Mutations in a nanobody designed against a Bacillaceae nucleotidyltransferase domain-containing protein

The starting design is a 120-residue nanobody that sits across strands, helices and a loop of its target, a nucleotidyltransferase domain-containing protein from Bacillaceae. All structures and binding outcomes here are computed predictions, untested by experiment. Residues are numbered sequentially along each chain, not by an antibody scheme.

Target sequence: MATTTDTIFREIKQYVQFVHGGMTVEKVILFGSYANGTATTDSDVDIAIVSPNFGKAPLMEKLDLYGWLHDASVRVLLQPFPFGSEEFKHTDDFFINEIKKTGADITYLLEQ

Starting design: EVQLVESGGGLVQAGGSLRLSCAASGFDIEDNAVYWYRQAPGKEREWVAAIISDVLTDYADSVKGRFTISRDNSKNTVYLQMNSLKPEDTAVYYCNVNNLRRWDDDNNYWGQGTQVTVSS

This is the structural model for those sequences.
Amino acid sequence: MATTTDTIFREIKQYVQFVHGGMTVEKVILFGSYANGTATTDSDVDIAIVSPNFGKAPLMEKLDLYGWLHDASVRVLLQPFPFGSEEFKHTDDFFINEIKKTGADITYLLEQ
Amino acid sequence: EVQLVESGGGLVQAGGSLRLSCAASGFDIEDNAVYWYRQAPGKEREWVAAIISDVLTDYADSVKGRFTISRDNSKNTVYLQMNSLKPEDTAVYYCNVNNLRRWDDDNNYWGQGTQVTVSS
Repeated sequence: MATTTDTIFREIKQYVQFVHGGMTVEKVILFGSYANGTATTDSDVDIAIVSPNFGKAPLMEKLDLYGWLHDASVRVLLQPFPFGSEEFKHTDDFFINEIKKTGADITYLLEQ
Repeated sequence: EVQLVESGGGLVQAGGSLRLSCAASGFDIEDNAVYWYRQAPGKEREWVAAIISDVLTDYADSVKGRFTISRDNSKNTVYLQMNSLKPEDTAVYYCNVNNLRRWDDDNNYWGQGTQVTVSS
């Protein structure tokens, strides 16, 4: 149904705009089951948040992203993953390469 | 070499319809999200629609319910069906892809655009 798709994008947009209010967001990438079309109603919505402000303190960066989930009152099951801008350019990281291979750039959601 | 070529623009009366095409070469559209943007004279380029997969599409509020994005993977082509056109839809329409598999300076590709003009 168009309603489920609309809800996911609306809540991702709400979340990333909230994060962008607190830091620079360079890219947002949808990956995992929603990006490859295998999602079910119980699936997480996996997003990569790429920022020049990330890449130096991964544990703190992830905690910050999860704190913003709570503050943005997001109801979908978002799983945000922080990556530094320079970090994300590297081609030898298996997880980053999988995100690049299977993911979809949804950064346009910041343009509202 | 990656190329995107838009076609199908033209002059149409308000309330009319057009179908735009974006023919891609040098990569597979089924592996990439593809976007339509538009730029009216004197305005900034704005996002219109995205196709992430055959079942995952998104639209700007200003076109929702009137425009439909789709693709034909066998022709490596993305479409924008534009119905109930308004003079405000007058713009050059561009297709765009950001190829994440080539995360370098050259991963963001734009077509040259196709003009849509909607007369009252």

In the binder's CDR1, Tyr35 hydrogen-bonds to the backbone of target Asp105 and joins binder Trp47, Ala50 and Asp58 around target Tyr108. In CDR2, Ile52, Leu56 and Asp58 cover target Phe9. In CDR3, Leu100 lies against target Ile29, Lys100, Gly103 and Ala104, while binder Trp103 reaches the patch around target Phe88. This design is the current lead at the outset, and each variant is made from the lead of the moment and compared with it.

The first variant, N98F with W103F, ranks about level with the lead and is not kept. Binder Phe98 gives up the asparagine's hydrogen bond to target Asp105 but rests against that residue and Lys27. Binder Phe103 retains target Lys27, Phe88 and Lys100 while losing Ile29 and Lys89. The added packing may offset the losses.

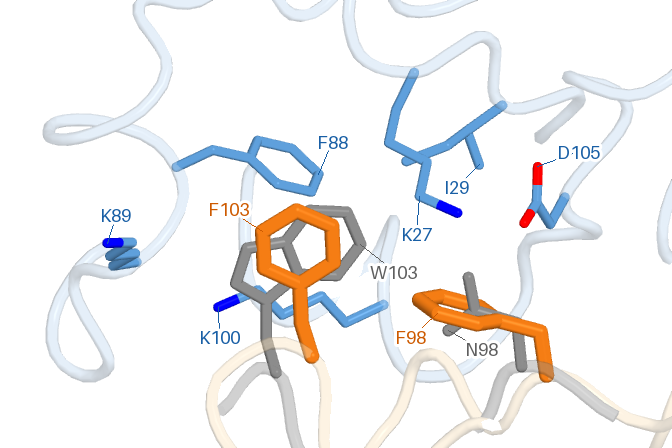
Binder mutations N98F and W103F, with old side chains gray, new ones orange and target residues, including Lys27, Phe88 and Asp105, blue. In every panel, a dashed line is a polar contact in that particular model; some don't hold up in repeat predictions, and the text doesn't count them.

Combining L56Y with W103Q is predicted to weaken binding. Binder Tyr56 extends to target Tyr34, but binder Gln103 leaves the tryptophan's whole patch for target Thr91. A hydrogen bond from binder Tyr37 to target Glu111 also disappears. Glutamine is plausibly a poor substitute for a broad ring, although either mutation could contribute.

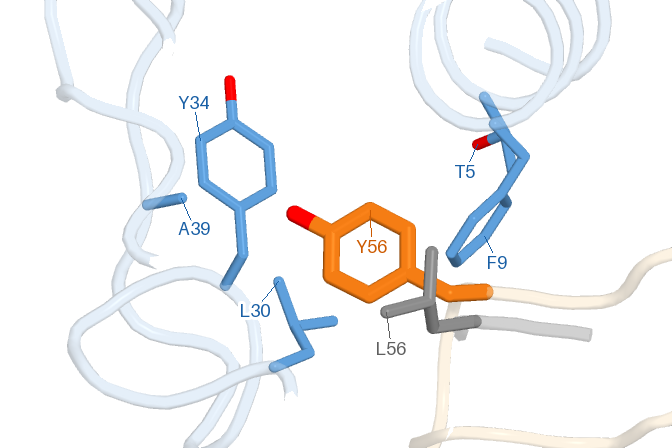
L56Y beside target Thr5, Phe9 and Tyr34.

With L56Y and T57I, predicted binding is weaker. Binder Tyr56 now hydrogen-bonds to target Asp6, while binder Ile57 loses the threonine's marginal contact. Nearby packing shifts, with binder Ile52 trading target Ala104 for Tyr108, binder Asp58 leaving target Phe9, and binder Leu100 leaving target Gly103. This rearrangement may cost more than the new bond supplies.

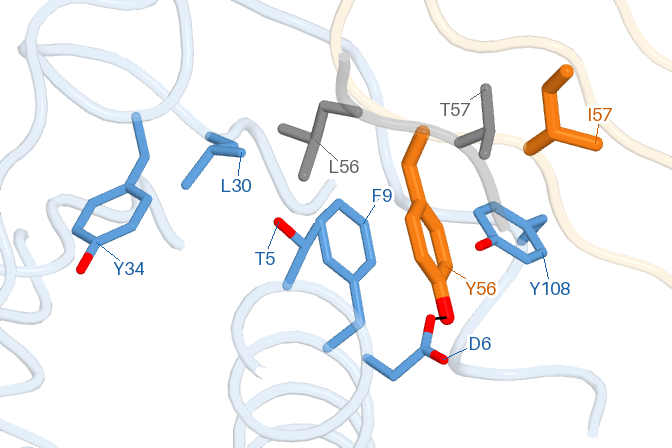
L56Y and T57I near target Thr5, Asp6 and Phe9.

The pair A50F and L100V is predicted to destabilize the complex greatly. The binder cannot be placed reliably, so the new contacts are unknown. In the lead, binder Ala50 already touches target Tyr108, suggesting little room for a ring, and valine may be too short to fill the leucine's site.

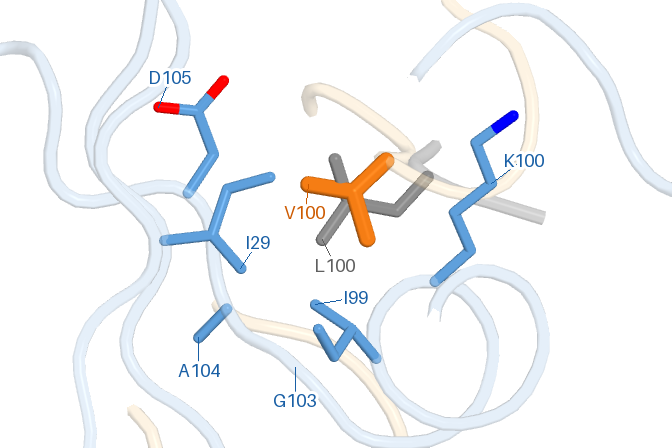
L100V among target Ile29, Lys100, Gly103 and Ala104.

A variant carrying L100F and R101K ranks lower. Binder Phe100 keeps the leucine's partners and adds target Asp105, but binder Lys101 lacks the arginine's hydrogen bond to the backbone of target Lys101. Binder Ile52, Asn98 and Trp103 each lose some packing, perhaps because the larger ring displaces its surroundings.

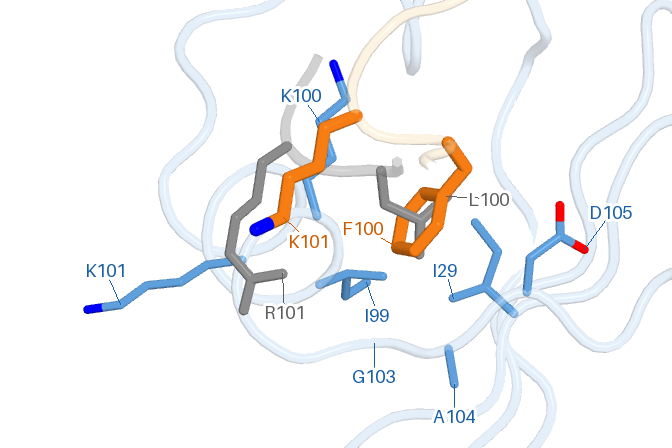
L100F and R101K with target Ile29, Lys100, Lys101 and Asp105.

Together, N98Y and R101D leave predicted binding essentially unchanged, and the lead stays. Binder Tyr98 exchanges the hydrogen bond to target Asp105 for added packing against Lys27, and binder Tyr37 loses its bond to target Glu111. Binder Asp101 still bonds to the backbone of target Lys101, and the tolerated charge reversal suggests that the arginine's positive charge is dispensable.

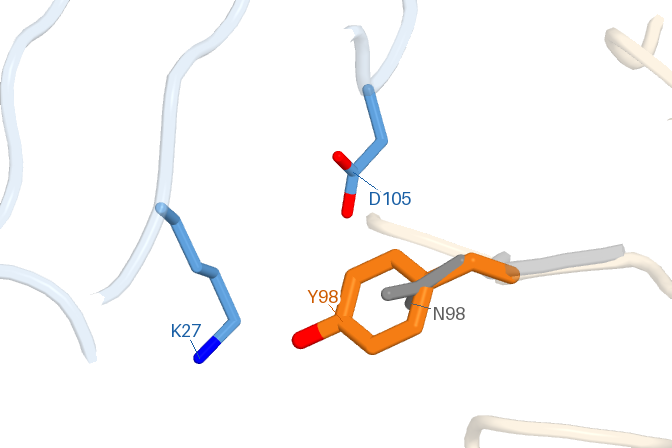
N98Y next to target Lys27 and Asp105.

Predicted binding is far weaker with I52T and L100E, and no dependable bound arrangement emerges. Both mutations put polar groups where hydrocarbon met the target, at Phe9 and Ala104 for the first and around Ile29 for the second. Burying glutamate's charge is probably costly, but its effect cannot be separated from the threonine's.

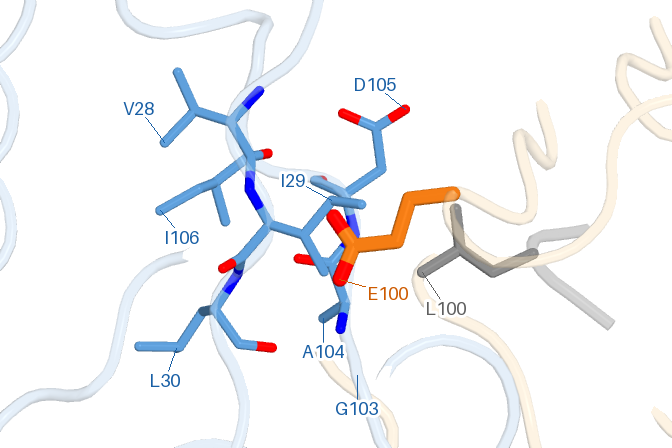
L100E laid onto the earlier design's pose, near target Ile29, Gly103 and Ala104.

Joining L56Y to L100F is predicted to impair binding severely. The binder's position is too uncertain to assign contacts. Each mutation allowed a defined complex in earlier, lower-ranking variants, so the interface may be unable to absorb both enlargements at once.

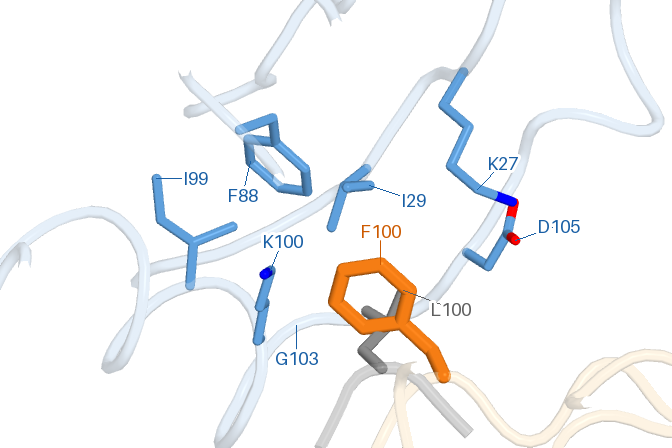
L100F with target Ile29, Phe88, Lys100 and Gly103.

The L56F and W103F variant is predicted to destabilize the complex. Binder Phe56 gains target Leu30 and Tyr34, yet binder Phe103 only grazes target Lys89 and Lys100, and binder Ile52 parts from target Ala104. Since W103F packed more fully in the first variant, the ring at binder position 56 may be shifting the fit.

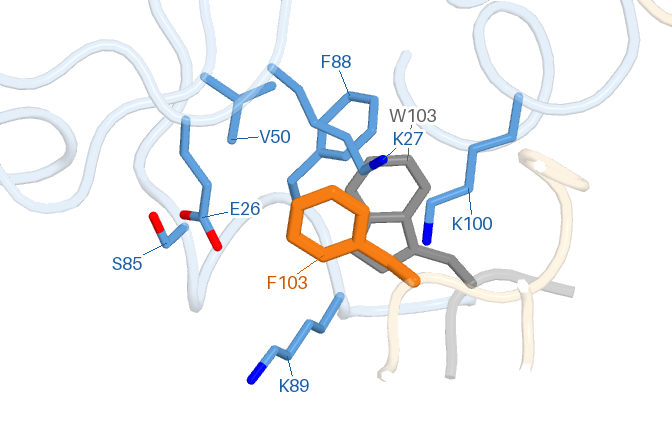
W103F near target Lys27, Phe88, Lys89 and Lys100.

With I52V and D58Y, the design ranks far lower. It has no trustworthy placement, so only the old contacts offer clues. Valine would present less surface to target Phe9 and Ala104, while tyrosine could crowd the spot where binder Asp58 hydrogen-bonds to target Tyr108.

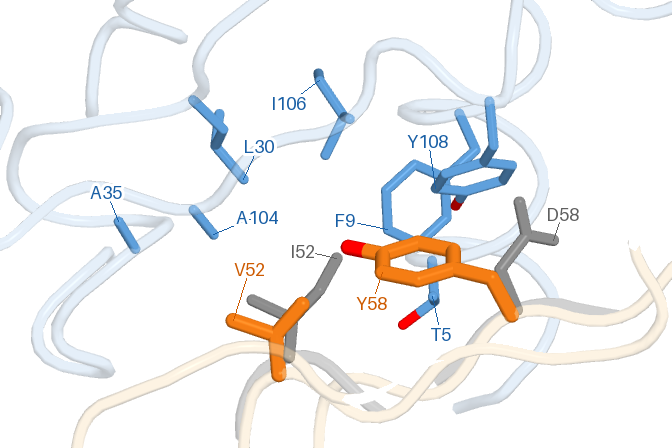
I52V and D58Y laid onto the earlier design's pose, beside target Phe9, Ala104 and Tyr108.

Introducing E30S and I52L is predicted to strengthen binding, and this variant becomes the current lead. Binder Leu52 keeps target Phe9 and Ala104 and also reaches Ile106, while binder Leu100 gains target Asp105. Leucine's different branching may help the fit in this setting. Binder position 30 has no lasting contact before or after, though an indirect contribution remains possible.

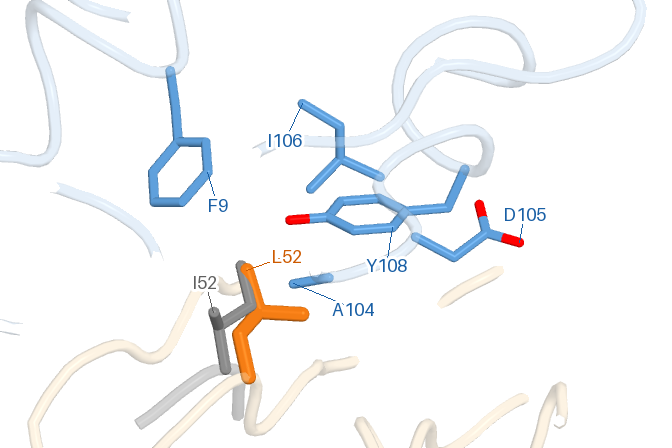
I52L among target Phe9, Ala104 and Ile106.

The mutations D58E and R101Y make little difference to predicted binding and are not retained. Binder Glu58 loses its packing and hydrogen bond with target Tyr108 and approaches the like charge of target Asp6. Binder Tyr101 forgoes the backbone hydrogen bond but lies along target Lys100 and Lys101, which may compensate.

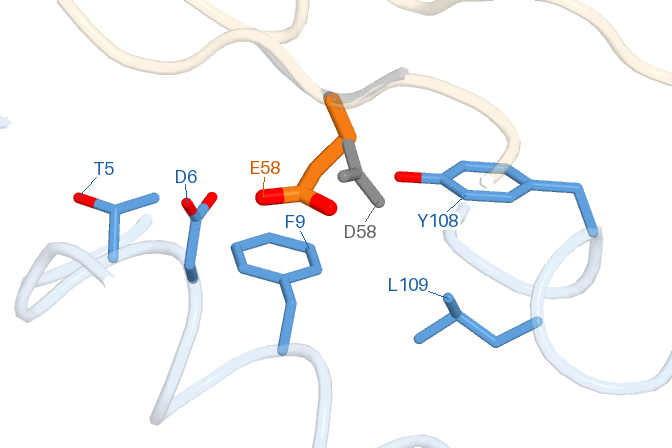
D58E near target Asp6, Phe9 and Tyr108.

Pairing S53N with R101A is predicted to stabilize the complex, and both carry forward. Binder Ser53 only brushed target Ala35, whereas the longer asparagine hydrogen-bonds to the backbone of target Tyr34 and Ala35. Binder Lys64 also forms a salt bridge with target Asp6, and binder Tyr35 settles against target Asp105. These gains plausibly outweigh the hydrogen bond lost at binder Ala101, which hardly meets the target.

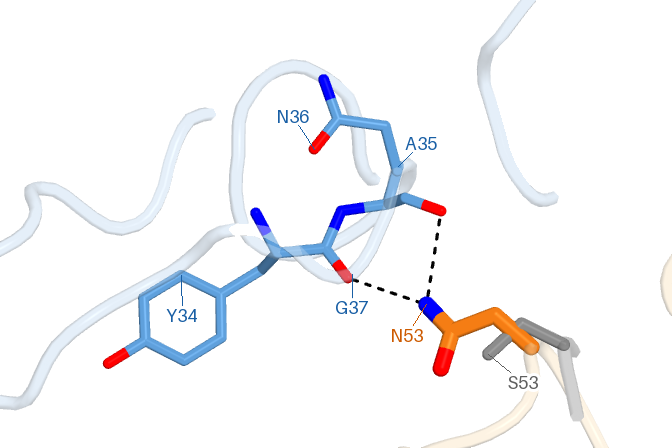
S53N beside target Tyr34, Ala35, Asn36 and Gly37.

Adding Y35W and the reversion L52I makes predicted binding far weaker. Binder Trp35 preserves the tyrosine's contacts and adds target Thr107, while binder Ile52 keeps target Phe9 but loses Ala104 and Ile106. The contacts do not readily explain so large a drop, though the bulkier indole might push the binder away from this loop.

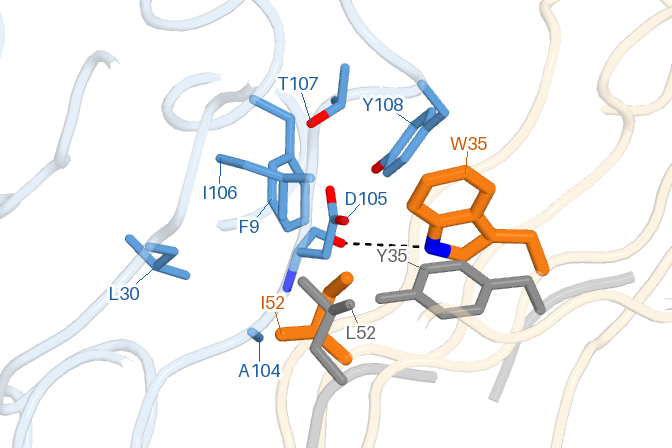
Y35W and L52I with target Phe9, Ala104, Asp105, Thr107 and Tyr108.

The same reversion, L52I, together with N107Y is predicted to improve binding, giving a new current lead. Binder Asn107 had no stable contact, but the tyrosine lies against target Lys27 and hydrogen-bonds to Asp105. Binder Ile52 retains only target Ala104, and binder Leu100 loses target Asp105, so the tyrosine is the likelier source of the gain. The comparison also points to Y35W as the main liability in the preceding variant.

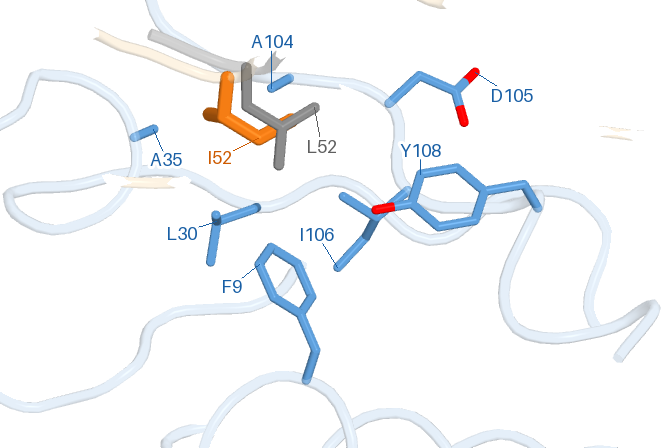
L52I near target Phe9, Ala104 and Ile106.

A variant with D58N and N99D ranks about the same, leaving the current lead in place. Binder Asn58 packs less against target Tyr108 but keeps the hydrogen bond and its contact with target Phe9, suggesting that a negative charge is unnecessary here. Binder position 99 stays out of steady contact, and binder Tyr107 adds a hydrogen bond to target Lys27 without evident benefit.

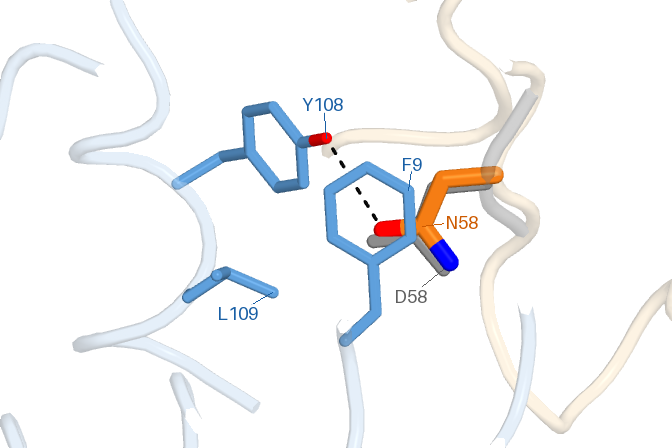
D58N beside target Phe9, Tyr108 and Leu109.

The best design overall carries E30S, S53N, R101A and N107Y, with binder position 52 back at isoleucine. It ranks far higher than the starting design, and its interface is predicted with confidence.

Final design: EVQLVESGGGLVQAGGSLRLSCAASGFDISDNAVYWYRQAPGKEREWVAAIINDVLTDYADSVKGRFTISRDNSKNTVYLQMNSLKPEDTAVYYCNVNNLARWDDDYNYWGQGTQVTVSS

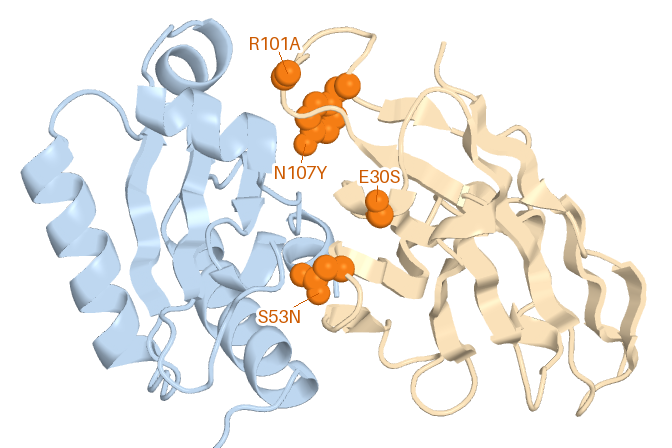
The whole final complex, with the target pale blue, the binder pale orange and side chains that differ from the start as orange spheres.

Against this target, the predictions favor preserving the central packing and adding hydrogen bonds around it. Binder Tyr35, Trp47 and a small Ala50 surround target Tyr108, with Asp or Asn at binder position 58 bonding to it. Aliphatic side chains suit the other central binder sites: Ile or Leu at 52 by target Ala104, Leu56 on target Phe9, and Leu100 on target Ile29. An aromatic residue at binder position 103 covers target Phe88, and binder Asp61 pairs with target Lys13. The favored additions, each made alongside another mutation, are binder Asn53 facing the backbone of target Tyr34 and Ala35, and binder Tyr107 spanning target Lys27 and Asp105. Binder positions 98 and 101 appear permissive.

With the caution that mutations were always paired, the predictions argue against rings at binder positions 50, 56 and 100, tryptophan at 35, tyrosine at 58, valine or threonine at 52, a shorter or charged residue at 100, and glutamine at 103. Larger side chains often touch more of this target without improving predicted binding.